This site on pyridoxamine 5'-phosphate oxidase from Actinophytocola posed a mixed chemical problem: aspartates and arginines lay among hydrophobic side chains and exposed backbone, so an antibody Fv had to cover nonpolar surface while accommodating both signs of charge. All structures and binding outcomes here were computed, not measured.

Target: MRGGPRRLAELTRPESLRLLDQVLIGRIVYTVRALPVITPVCHLVDDGTVVVRTHVGSDCAGAVVAYHADRIEDDRRTGWSVTVTGVARRVLDPAELVGYEQRLTPLVGAPSVDTIRIYPEIVTGYRLVDGSDRR

Starting antibody: VH: QVQLVQSGAEVKKPGASVKVSCKAFGYTFTDHFIHWVRQAPGQGLEWVGWINPKYGSTNYAQKFQGRVTMTRDTSISTAYMELSRLRSDDTAVYYCARGDRGMYHIDIWGQGTMVTVSS VL: DIQMTQSPSSVSASVGDRVTIACRASESVGIFVNWYQQRPGKAPQLLIYAASMLQSGVPSRFSGSGSGTDFTLTINSLQPEDFATYYCQQDNDYPYTFGGGTKLEIK

Predicted structure:
């Protein structure tokens, strides 16, 4: 069934976090003056949390945010999509900051860059699979 | 079962030092911060500082800077707080408490260690 | 230092009552306020973190709200075991600071 509609198959939390860790770039979703804003950033997954280094830390730290990444192949229209939702908080321990600064380069260069940890309270993951078993 | 077990009560004279221990059970010691919080008799709670057992890094409230030292021994999952040049207003119950690694909130408290400073 | 002002300092209430305790920060702390319960002679216990997040194992009659400078803890349908002292705490910035406490007494 080439090119037919795809089906979403739900992923578990561990599967979702493992997939999120397989890509470098995602999108942090936050609110500025009640409006949704989406900013691409580099991330890593460390000990069940999402860590980013970003220039928009002042807009997202201290709030509940979403973080999203995916890998969907254009030609096959299959792959996965993962979203985590949780509180964004600045990393405060100088020892942790040094470690993350070595492992993450900010996607966007800026004079002020924060290291932000997102604690995944809610994890939603899906695979896009061939819809041949539609019944 | 996650718990923190502290050393026993201490009686000290002004000018002495005290070292309180805090042994962690039921979780990976290096995955969580250890906070120290004190409570003078009949009074509220006062944050003294934290240690990150993974790296040994610390942060002390300014009031205690220069008099407090927080350390740990990861081989026995134990944190320590030493307070020097004791005064009578250091008389308090001293709690160790586990802090969440990502959110820093305190979720598990030790039973407390009474430190009495009197002539 | 961020001052945390708790009110009231004490309250008398009956089993079944609804009680609200307020906490005000001297400057914005975002959502980084925690609430603790302390029974006499016992260590404090976490009820609420990040203003509104209920700690695992805490009864749903406890709820928290607020952001910025103004925060509340609400206890619905008081039970006998709820008579204790309650503390708010900010963990947004160093030093972490506690409110002065609210003693909840049986009427």
């Amino acid at each position: 069934m080439r090119g037919g509609p795809r089906r979403l198959a739900e992923l578990t939390r561990p599967e979702s976090l493992r997939l999120l860790d397989q890509v470098l770039i995602g999108r942090i979703v936050y609110t500025v003056r009640a409006l949704p804003v989406i900013t691409p950033v580099c991330h890593l997954v460390d000990d069940g949390t999402v860590v980013v280094r970003t220039h928009v830390g002042s807009d997202c730290a201290g709030a509940v945010v979403a973080y999203h990444a995916d890998r969907i192949e254009d030609d096959r229209r299959t792959g996965w999509s993962v979203t985590v939702t949780g509180v964004a908080r600045r990393v405060l321990d100088p020892a942790e900051l040094v470690g993350y600064e070595q492992r993450l380069t900010p996607l966007v260069g800026a004079p002020s860059v924060d290291t932000i940890r997102i604690y995944p309270e809610i994890v939603t993951g899906y695979r896009l699979v061939d819809g041949s078993d539609r019944r | 079962q996650v718990q923190l077990v502290q050393s026993g009560a201490e009686v000290k004279k002004p000018g002495a030092s005290v070292k309180v221990s805090c042994k962690a059970f039921g979780y990976t010691f290096t995955d969580h911060f250890i906070h120290w919080v004190r409570q003078a008799p009949g009074q509220g709670l006062e944050w003294v500082g934290w240690i990150n057992p993974k790296y040994g890094s610390t942060n002390y409230a300014q009031k205690f800077q220069g008099r407090v030292t927080m350390t740990r021994d990861t081989s026995i999952s134990t944190a320590y707080m030493e307070l020097s040049r004791l005064r009578s207003d250091d008389t308090a119950v001293y709690y160790c408490a586990r802090g969440d690694r990502g959110m820093y909130h305190i979720d598990i408290w030790g039973q407390g260690t009474m430190v009495t400073v009197s002539s | 230092d961020i001052q945390m002002t708790q009110s009231p300092s004490s309250v008398s209430a009956s089993v079944g009552d609804r009680v609200t305790i307020a906490c005000r920060a001297s400057e914005s702390v975002g959502i980084f306020v925690n609430w603790y319960q302390q029974r006499p002679g016992k260590a404090p216990q976490l009820l609420i973190y990040a203003a509104s997040m209920l700690q695992s194992g805490v009864p749903s009659r406890f709820s928290g709200s607020g952001s910025g400078t103004d925060f509340t803890l609400t206890i619905n349908s008081l039970q006998p075991e709820d008579f204790a002292t309650y503390y708010c705490q900010q963990d947004n910035d160093y030093p972490y600071t506690f409110g002065g406490g609210t003693k909840l007494e049986i009427k």

The prefixes H: and L: mark heavy- and light-chain residues, and unprefixed residues belong to the target. Numbering is sequential along each chain. Each candidate was built from, and compared with, the best design so far, termed the parent sequence.

## Candidate 1

The replacement H:glycine 102 to lysine altered a CDR-H3 residue that only grazed Arg89 and Arg117. This variant was predicted to bind better and became the parent sequence. The lysine formed a salt bridge with Asp47, hydrogen-bonded to its backbone and packed against Thr49 and Arg117. Filling the space left by glycine probably helped.

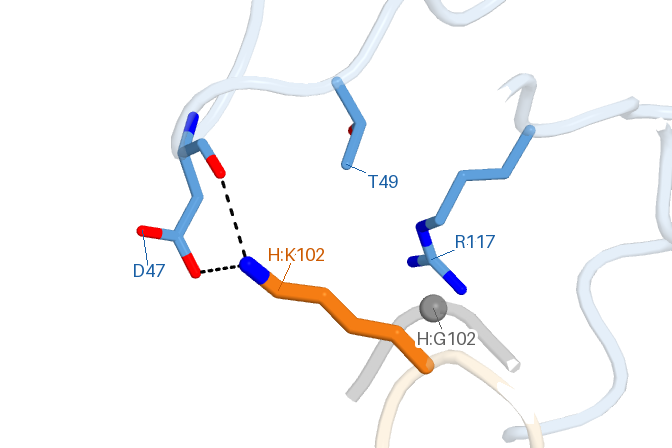
H:glycine 102 to lysine, with the old residue gray, the new orange, and target Asp47, Thr49 and Arg117 blue. Here and below, any dashes link polar atoms that lie close in one sampled model; the text counts only contacts that most of the models share.

## Candidate 2

H:tyrosine 55 to isoleucine accompanied H:tyrosine 104 to glutamate. The first tyrosine had touched Ala95, while the second had packed against Arg89 and Leu92 and hydrogen-bonded to the Leu92 backbone. The modelled variant was seemingly a far weaker binder. No reliable pose emerged, so contacts could not explain the loss.

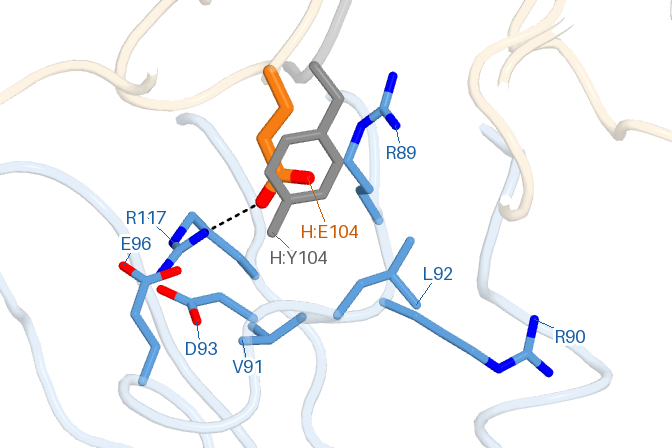
H:tyrosine 104 to glutamate, with Arg89, Leu92, Asp93 and Glu96.

## Candidate 3

In CDR-L1, L:glycine 30 to lysine was paired with L:phenylalanine 32 to leucine. The glycine had scarcely reached Gly62, and the ring had covered Gly62, Val87 and Arg89. Introducing both gave much tighter predicted binding, and both were carried forward. L:Lys30 lay against Gly62 and hydrogen-bonded to the backbones of Ser58 and Ala61, while L:Leu32 retained Gly62 and Arg89. Lysine's ammonium group suits exposed carbonyls and may have anchored the loop, although neither replacement was tested alone.

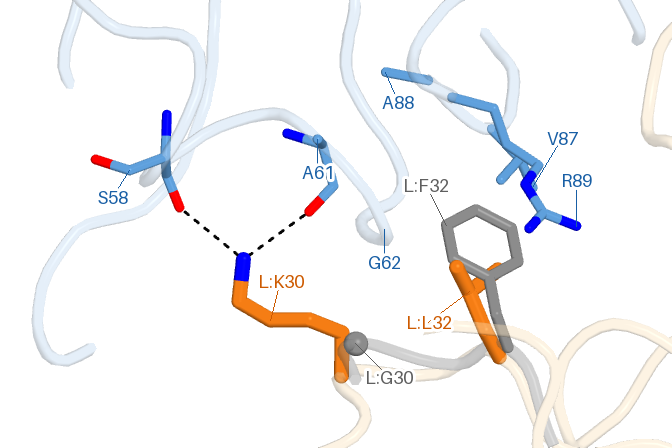
L:glycine 30 to lysine and L:phenylalanine 32 to leucine, with Ser58, Ala61, Gly62 and Arg89.

## Candidate 4

L:aspartate 91 to tyrosine changed a CDR-L3 residue that held Arg89 through a salt bridge and a backbone hydrogen bond. Benchmarked against the parent sequence, it ranked far lower for predicted binding. The backbone bond survived, but the salt bridge and H:Met103's hydrogen bond to Arg89 disappeared, suggesting that this arginine needed a countercharge.

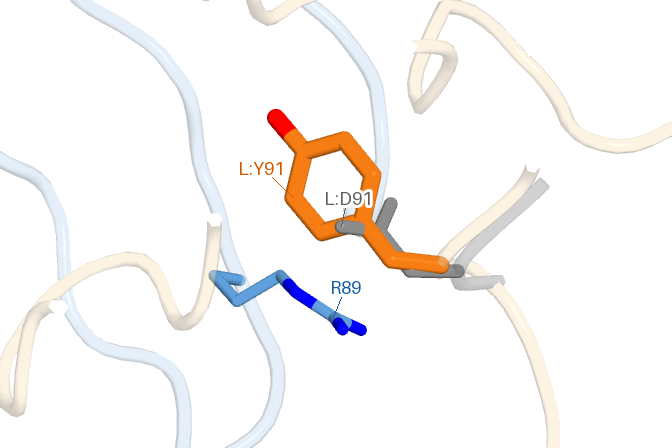
L:aspartate 91 to tyrosine, with Arg89.

## Candidate 5

H:asparagine 52 to aspartate altered a CDR-H2 residue hydrogen-bonded to Asp93. The variant was expected to roughly equal the parent sequence in binding and was not retained. The bond vanished, leaving a carboxylate near Asp93 and Glu96. Rearrangements elsewhere, including H:Arg101 switching its salt bridge from Asp47 to Glu96, may have offset the repulsion.

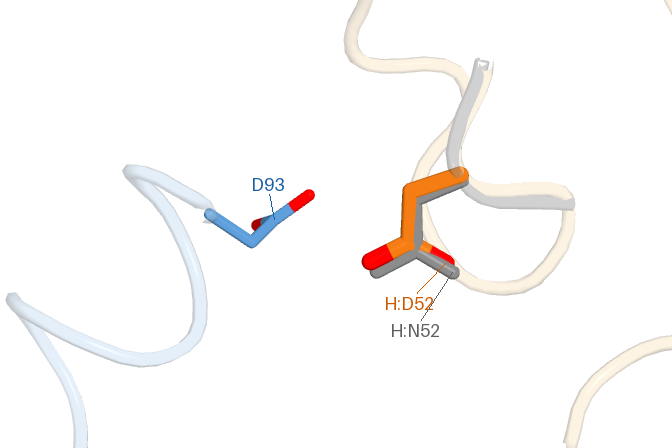
H:asparagine 52 to aspartate, with Asp93.

## Candidate 6

L:leucine 32 to tryptophan came with L:tyrosine 94 to leucine. The former position had contacted Gly62 and Arg89, and the latter had brushed Leu92. For predicted binding, the pair was detrimental. L:Trp32 reached Val87, H:Met103 lost that contact, and L:Leu94 remained peripheral. Crowding by the indole was a possible cause, though not an isolated one.

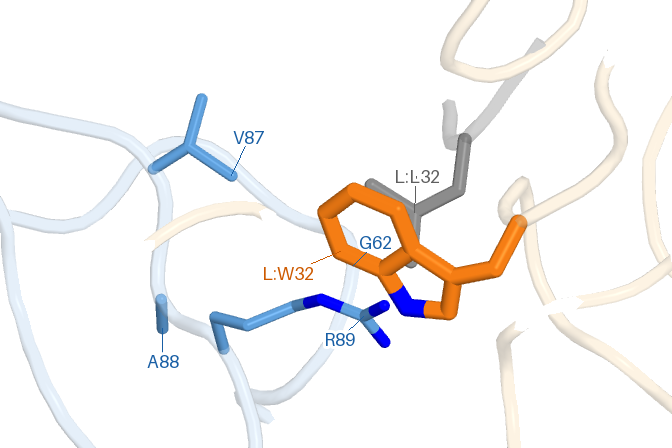
L:leucine 32 to tryptophan, with Gly62, Val87 and Arg89.

## Candidate 7

H:serine 57 to histidine and L:leucine 32 to glutamine replaced, respectively, a hydrogen-bond partner of Asp93 and the side chain against Gly62 and Arg89. This interface was predicted to bind far worse. Yet those contacts persisted, the histidine added packing from Asp93 to Ala95, and the glutamine hydrogen-bonded to Arg89. The contacts did not explain the decline, though burying polar groups can be costly.

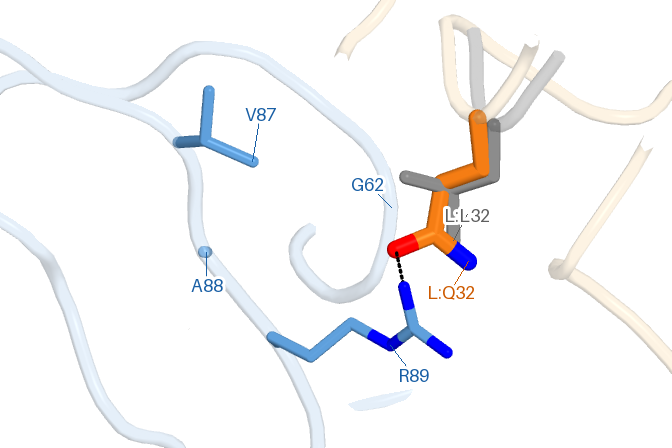
L:leucine 32 to glutamine, with Gly62, Val87 and Arg89.

## Candidate 8

H:asparagine 52 to histidine was combined with L:lysine 30 to leucine. The asparagine had hydrogen-bonded to Asp93, and the lysine to the Ser58 and Ala61 backbones. Modelled with the target, the variant appeared a much weaker binder. Its placement was uncertain. Leucine's side chain cannot donate hydrogen bonds, but either replacement could have been responsible.

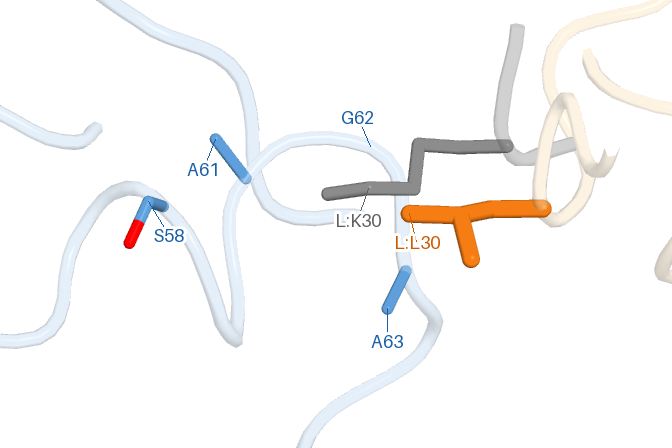
L:lysine 30 to leucine, with Ser58, Ala61 and Gly62.

## Candidate 9

L:methionine 53 to tyrosine changed a CDR-L2 residue in marginal contact with Val87. Introducing it left predicted binding about steady, and methionine was kept. The ring rested on Val87 and Glu121, where extra packing apparently added little.

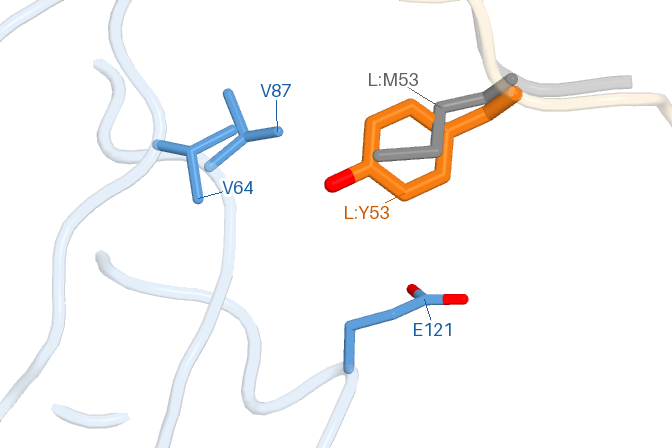
L:methionine 53 to tyrosine, with Val64, Val87 and Glu121.

## Candidate 10

H:arginine 101 to serine replaced the salt-bridge partner of Asp47, while L:leucine 32 to phenylalanine restored the ring beside Gly62 and Arg89. The candidate ranked far below the parent sequence for computed binding. The serine made no consistent contact, the ring kept leucine's partners, and L:Lys30 lost its Ser58 bond and approached the like-charged Arg90. The ring may have disturbed CDR-L1, but the two effects were not separated.

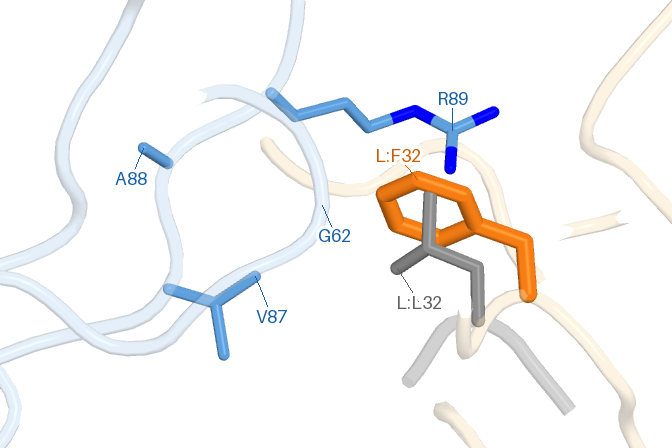
L:leucine 32 to phenylalanine, with Gly62, Val87 and Arg89.

## Candidate 11

H:phenylalanine 33 to tryptophan joined H:tyrosine 55 to histidine. The phenylalanine had touched Leu92, and the tyrosine Asp93 and Ala95. Given both, binding was expected to fall short of the parent sequence. H:Trp33 gained contact with Asp93 as H:His55 lost it, an exchange that did not clearly account for the result.

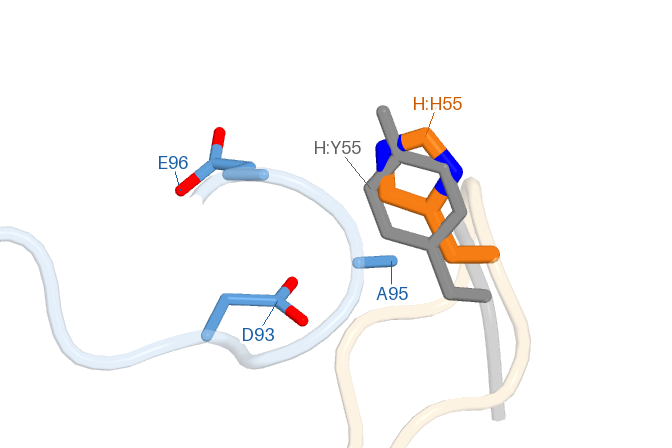
H:tyrosine 55 to histidine, with Asp93, Ala95 and Glu96.

## Candidate 12

L:isoleucine 31 to valine shortened a residue that touched Ala63 and Val87 and shared a main-chain hydrogen bond with Gly62. For predicted binding it was essentially neutral, and isoleucine stayed. Valine preserved these interactions and also met Val64, suggesting that either branched side chain fitted.

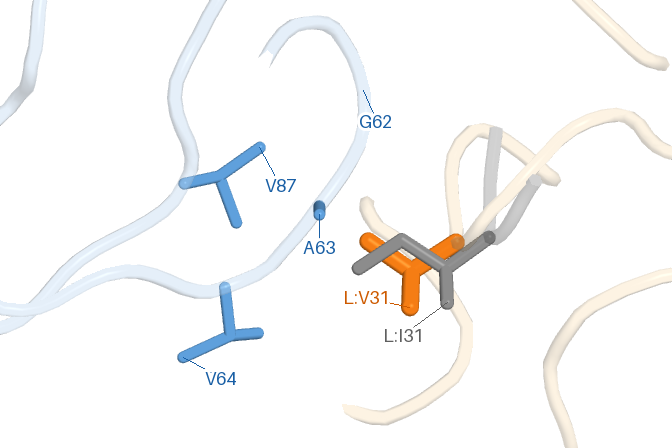
L:isoleucine 31 to valine, with Gly62, Ala63, Val64 and Val87.

## Candidate 13

L:leucine 32 to aspartate put a charge where leucine had met Gly62 and Arg89. The resulting interface was computed to bind far worse. Aspartate formed a salt bridge with Arg89 but left Gly62, and H:Tyr104 lost its Arg89 packing and Leu92 hydrogen bond. With L:Asp91 already pairing the arginine, nonpolar cover was probably worth more than a second acid.

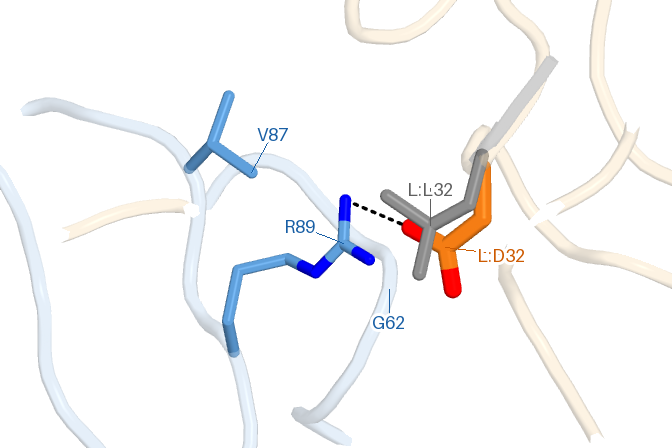
L:leucine 32 to aspartate, with Gly62, Val87 and Arg89.

## Candidate 14

H:serine 57 to threonine added a methyl group to a hydrogen-bond partner of Asp93. The modelled variant seemed no different as a binder and was not adopted. Threonine packed against Asp93 and kept the bond, presumably the more relevant feature.

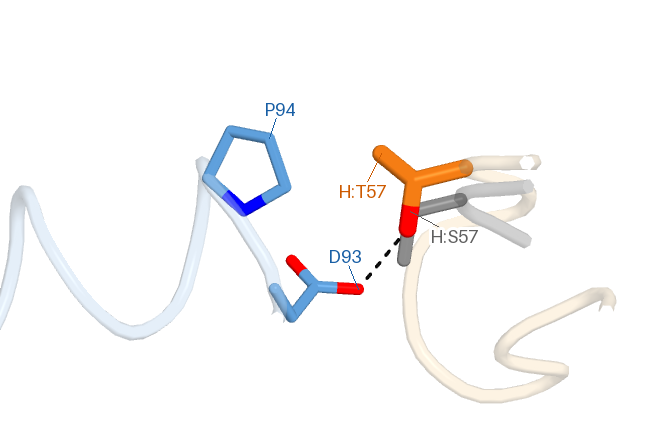
H:serine 57 to threonine, with Asp93 and Pro94.

## Candidate 15

H:methionine 103 to phenylalanine altered a residue lying on Val87 and Tyr119, with its backbone hydrogen-bonded to Arg89. Introducing the ring gave looser predicted binding. It kept those contacts and packed against Arg89, but H:Phe33 lost its packing and H:Tyr104 its hydrogen bond at Leu92. Flexible methionine probably accommodated its neighbors better.

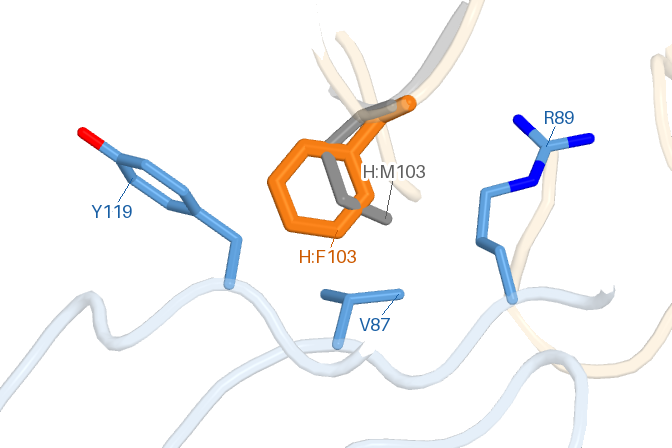
H:methionine 103 to phenylalanine, with Val87, Arg89 and Tyr119.

## Candidate 16

H:arginine 101 to asparagine exchanged a salt-bridge partner of Asp47 for an amide. For predicted binding it ranked about equally with the parent sequence, which was retained. Asparagine hardly reached Asp47, so that bridge appeared dispensable, at least with H:Lys102 present.

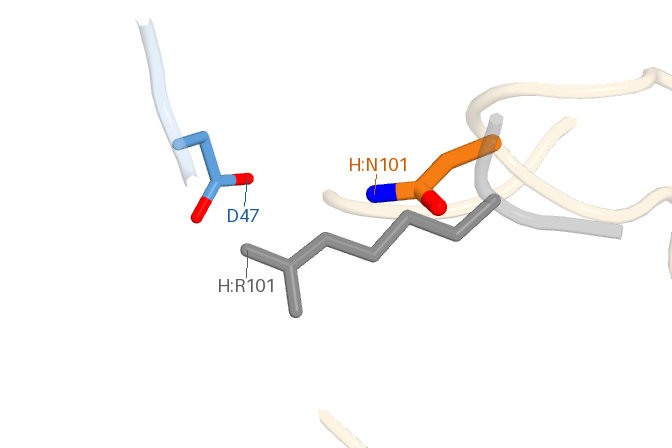
H:arginine 101 to asparagine, with Asp47.

## Candidate 17

H:lysine 102 to phenylalanine replaced a side chain that lay against Asp47, Thr49, Arg117 and Tyr119 and held Asp47 by a salt bridge and a hydrogen bond. The variant was expected to surpass the parent sequence in binding and was adopted. The ring kept all four packing partners without either polar bond, although H:Met103 lost contact with Tyr119. Occupying this space therefore seemed to matter more than charge.

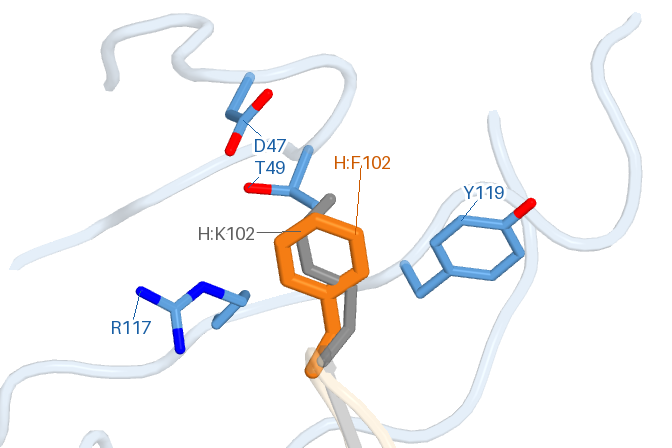
H:lysine 102 to phenylalanine, with Asp47, Thr49, Arg117 and Tyr119.

## Final design and site preferences

Candidate 17 was the best overall, with far better predicted binding than the start, from which it differed by H:Phe102, L:Lys30 and L:Leu32.

Final antibody: VH: QVQLVQSGAEVKKPGASVKVSCKAFGYTFTDHFIHWVRQAPGQGLEWVGWINPKYGSTNYAQKFQGRVTMTRDTSISTAYMELSRLRSDDTAVYYCARGDRFMYHIDIWGQGTMVTVSS VL: DIQMTQSPSSVSASVGDRVTIACRASESVKILVNWYQQRPGKAPQLLIYAASMLQSGVPSRFSGSGSGTDFTLTINSLQPEDFATYYCQQDNDYPYTFGGGTKLEIK

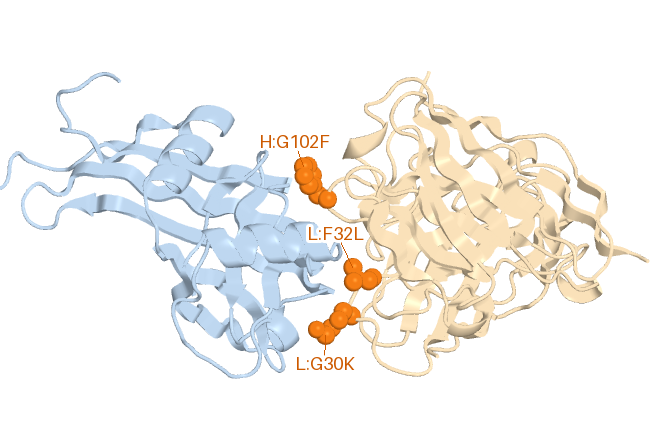
The final complex, with the target pale blue, the antibody pale orange and side chains differing from the start as orange spheres.

The predictions favored an interface built around Arg89, with a countercharge from L:Asp91, packing from L:Leu32 and H:Tyr104, and a backbone hydrogen bond from flexible H:Met103. They also favored a large side chain, best as H:Phe102, against Thr49, Arg117 and Tyr119. On one flank they preferred a long hydrogen-bond donor, L:Lys30, in combination with L:Leu32, and accepted either L:Ile31 or L:Val31. On the other, a small hydroxyl residue, H:Ser57 or H:Thr57, suited Asp93.

The predictions disfavored tyrosine in place of L:Asp91, aspartate in place of L:Leu32 and phenylalanine in place of H:Met103. Aromatic or amide replacements of L:Leu32, and loss of L:Lys30, H:Tyr55 or H:Tyr104, also fared poorly, though only in paired changes. Added contacts alone were an unreliable guide, and the models generally favored filling open space while preserving the arrangement around Arg89.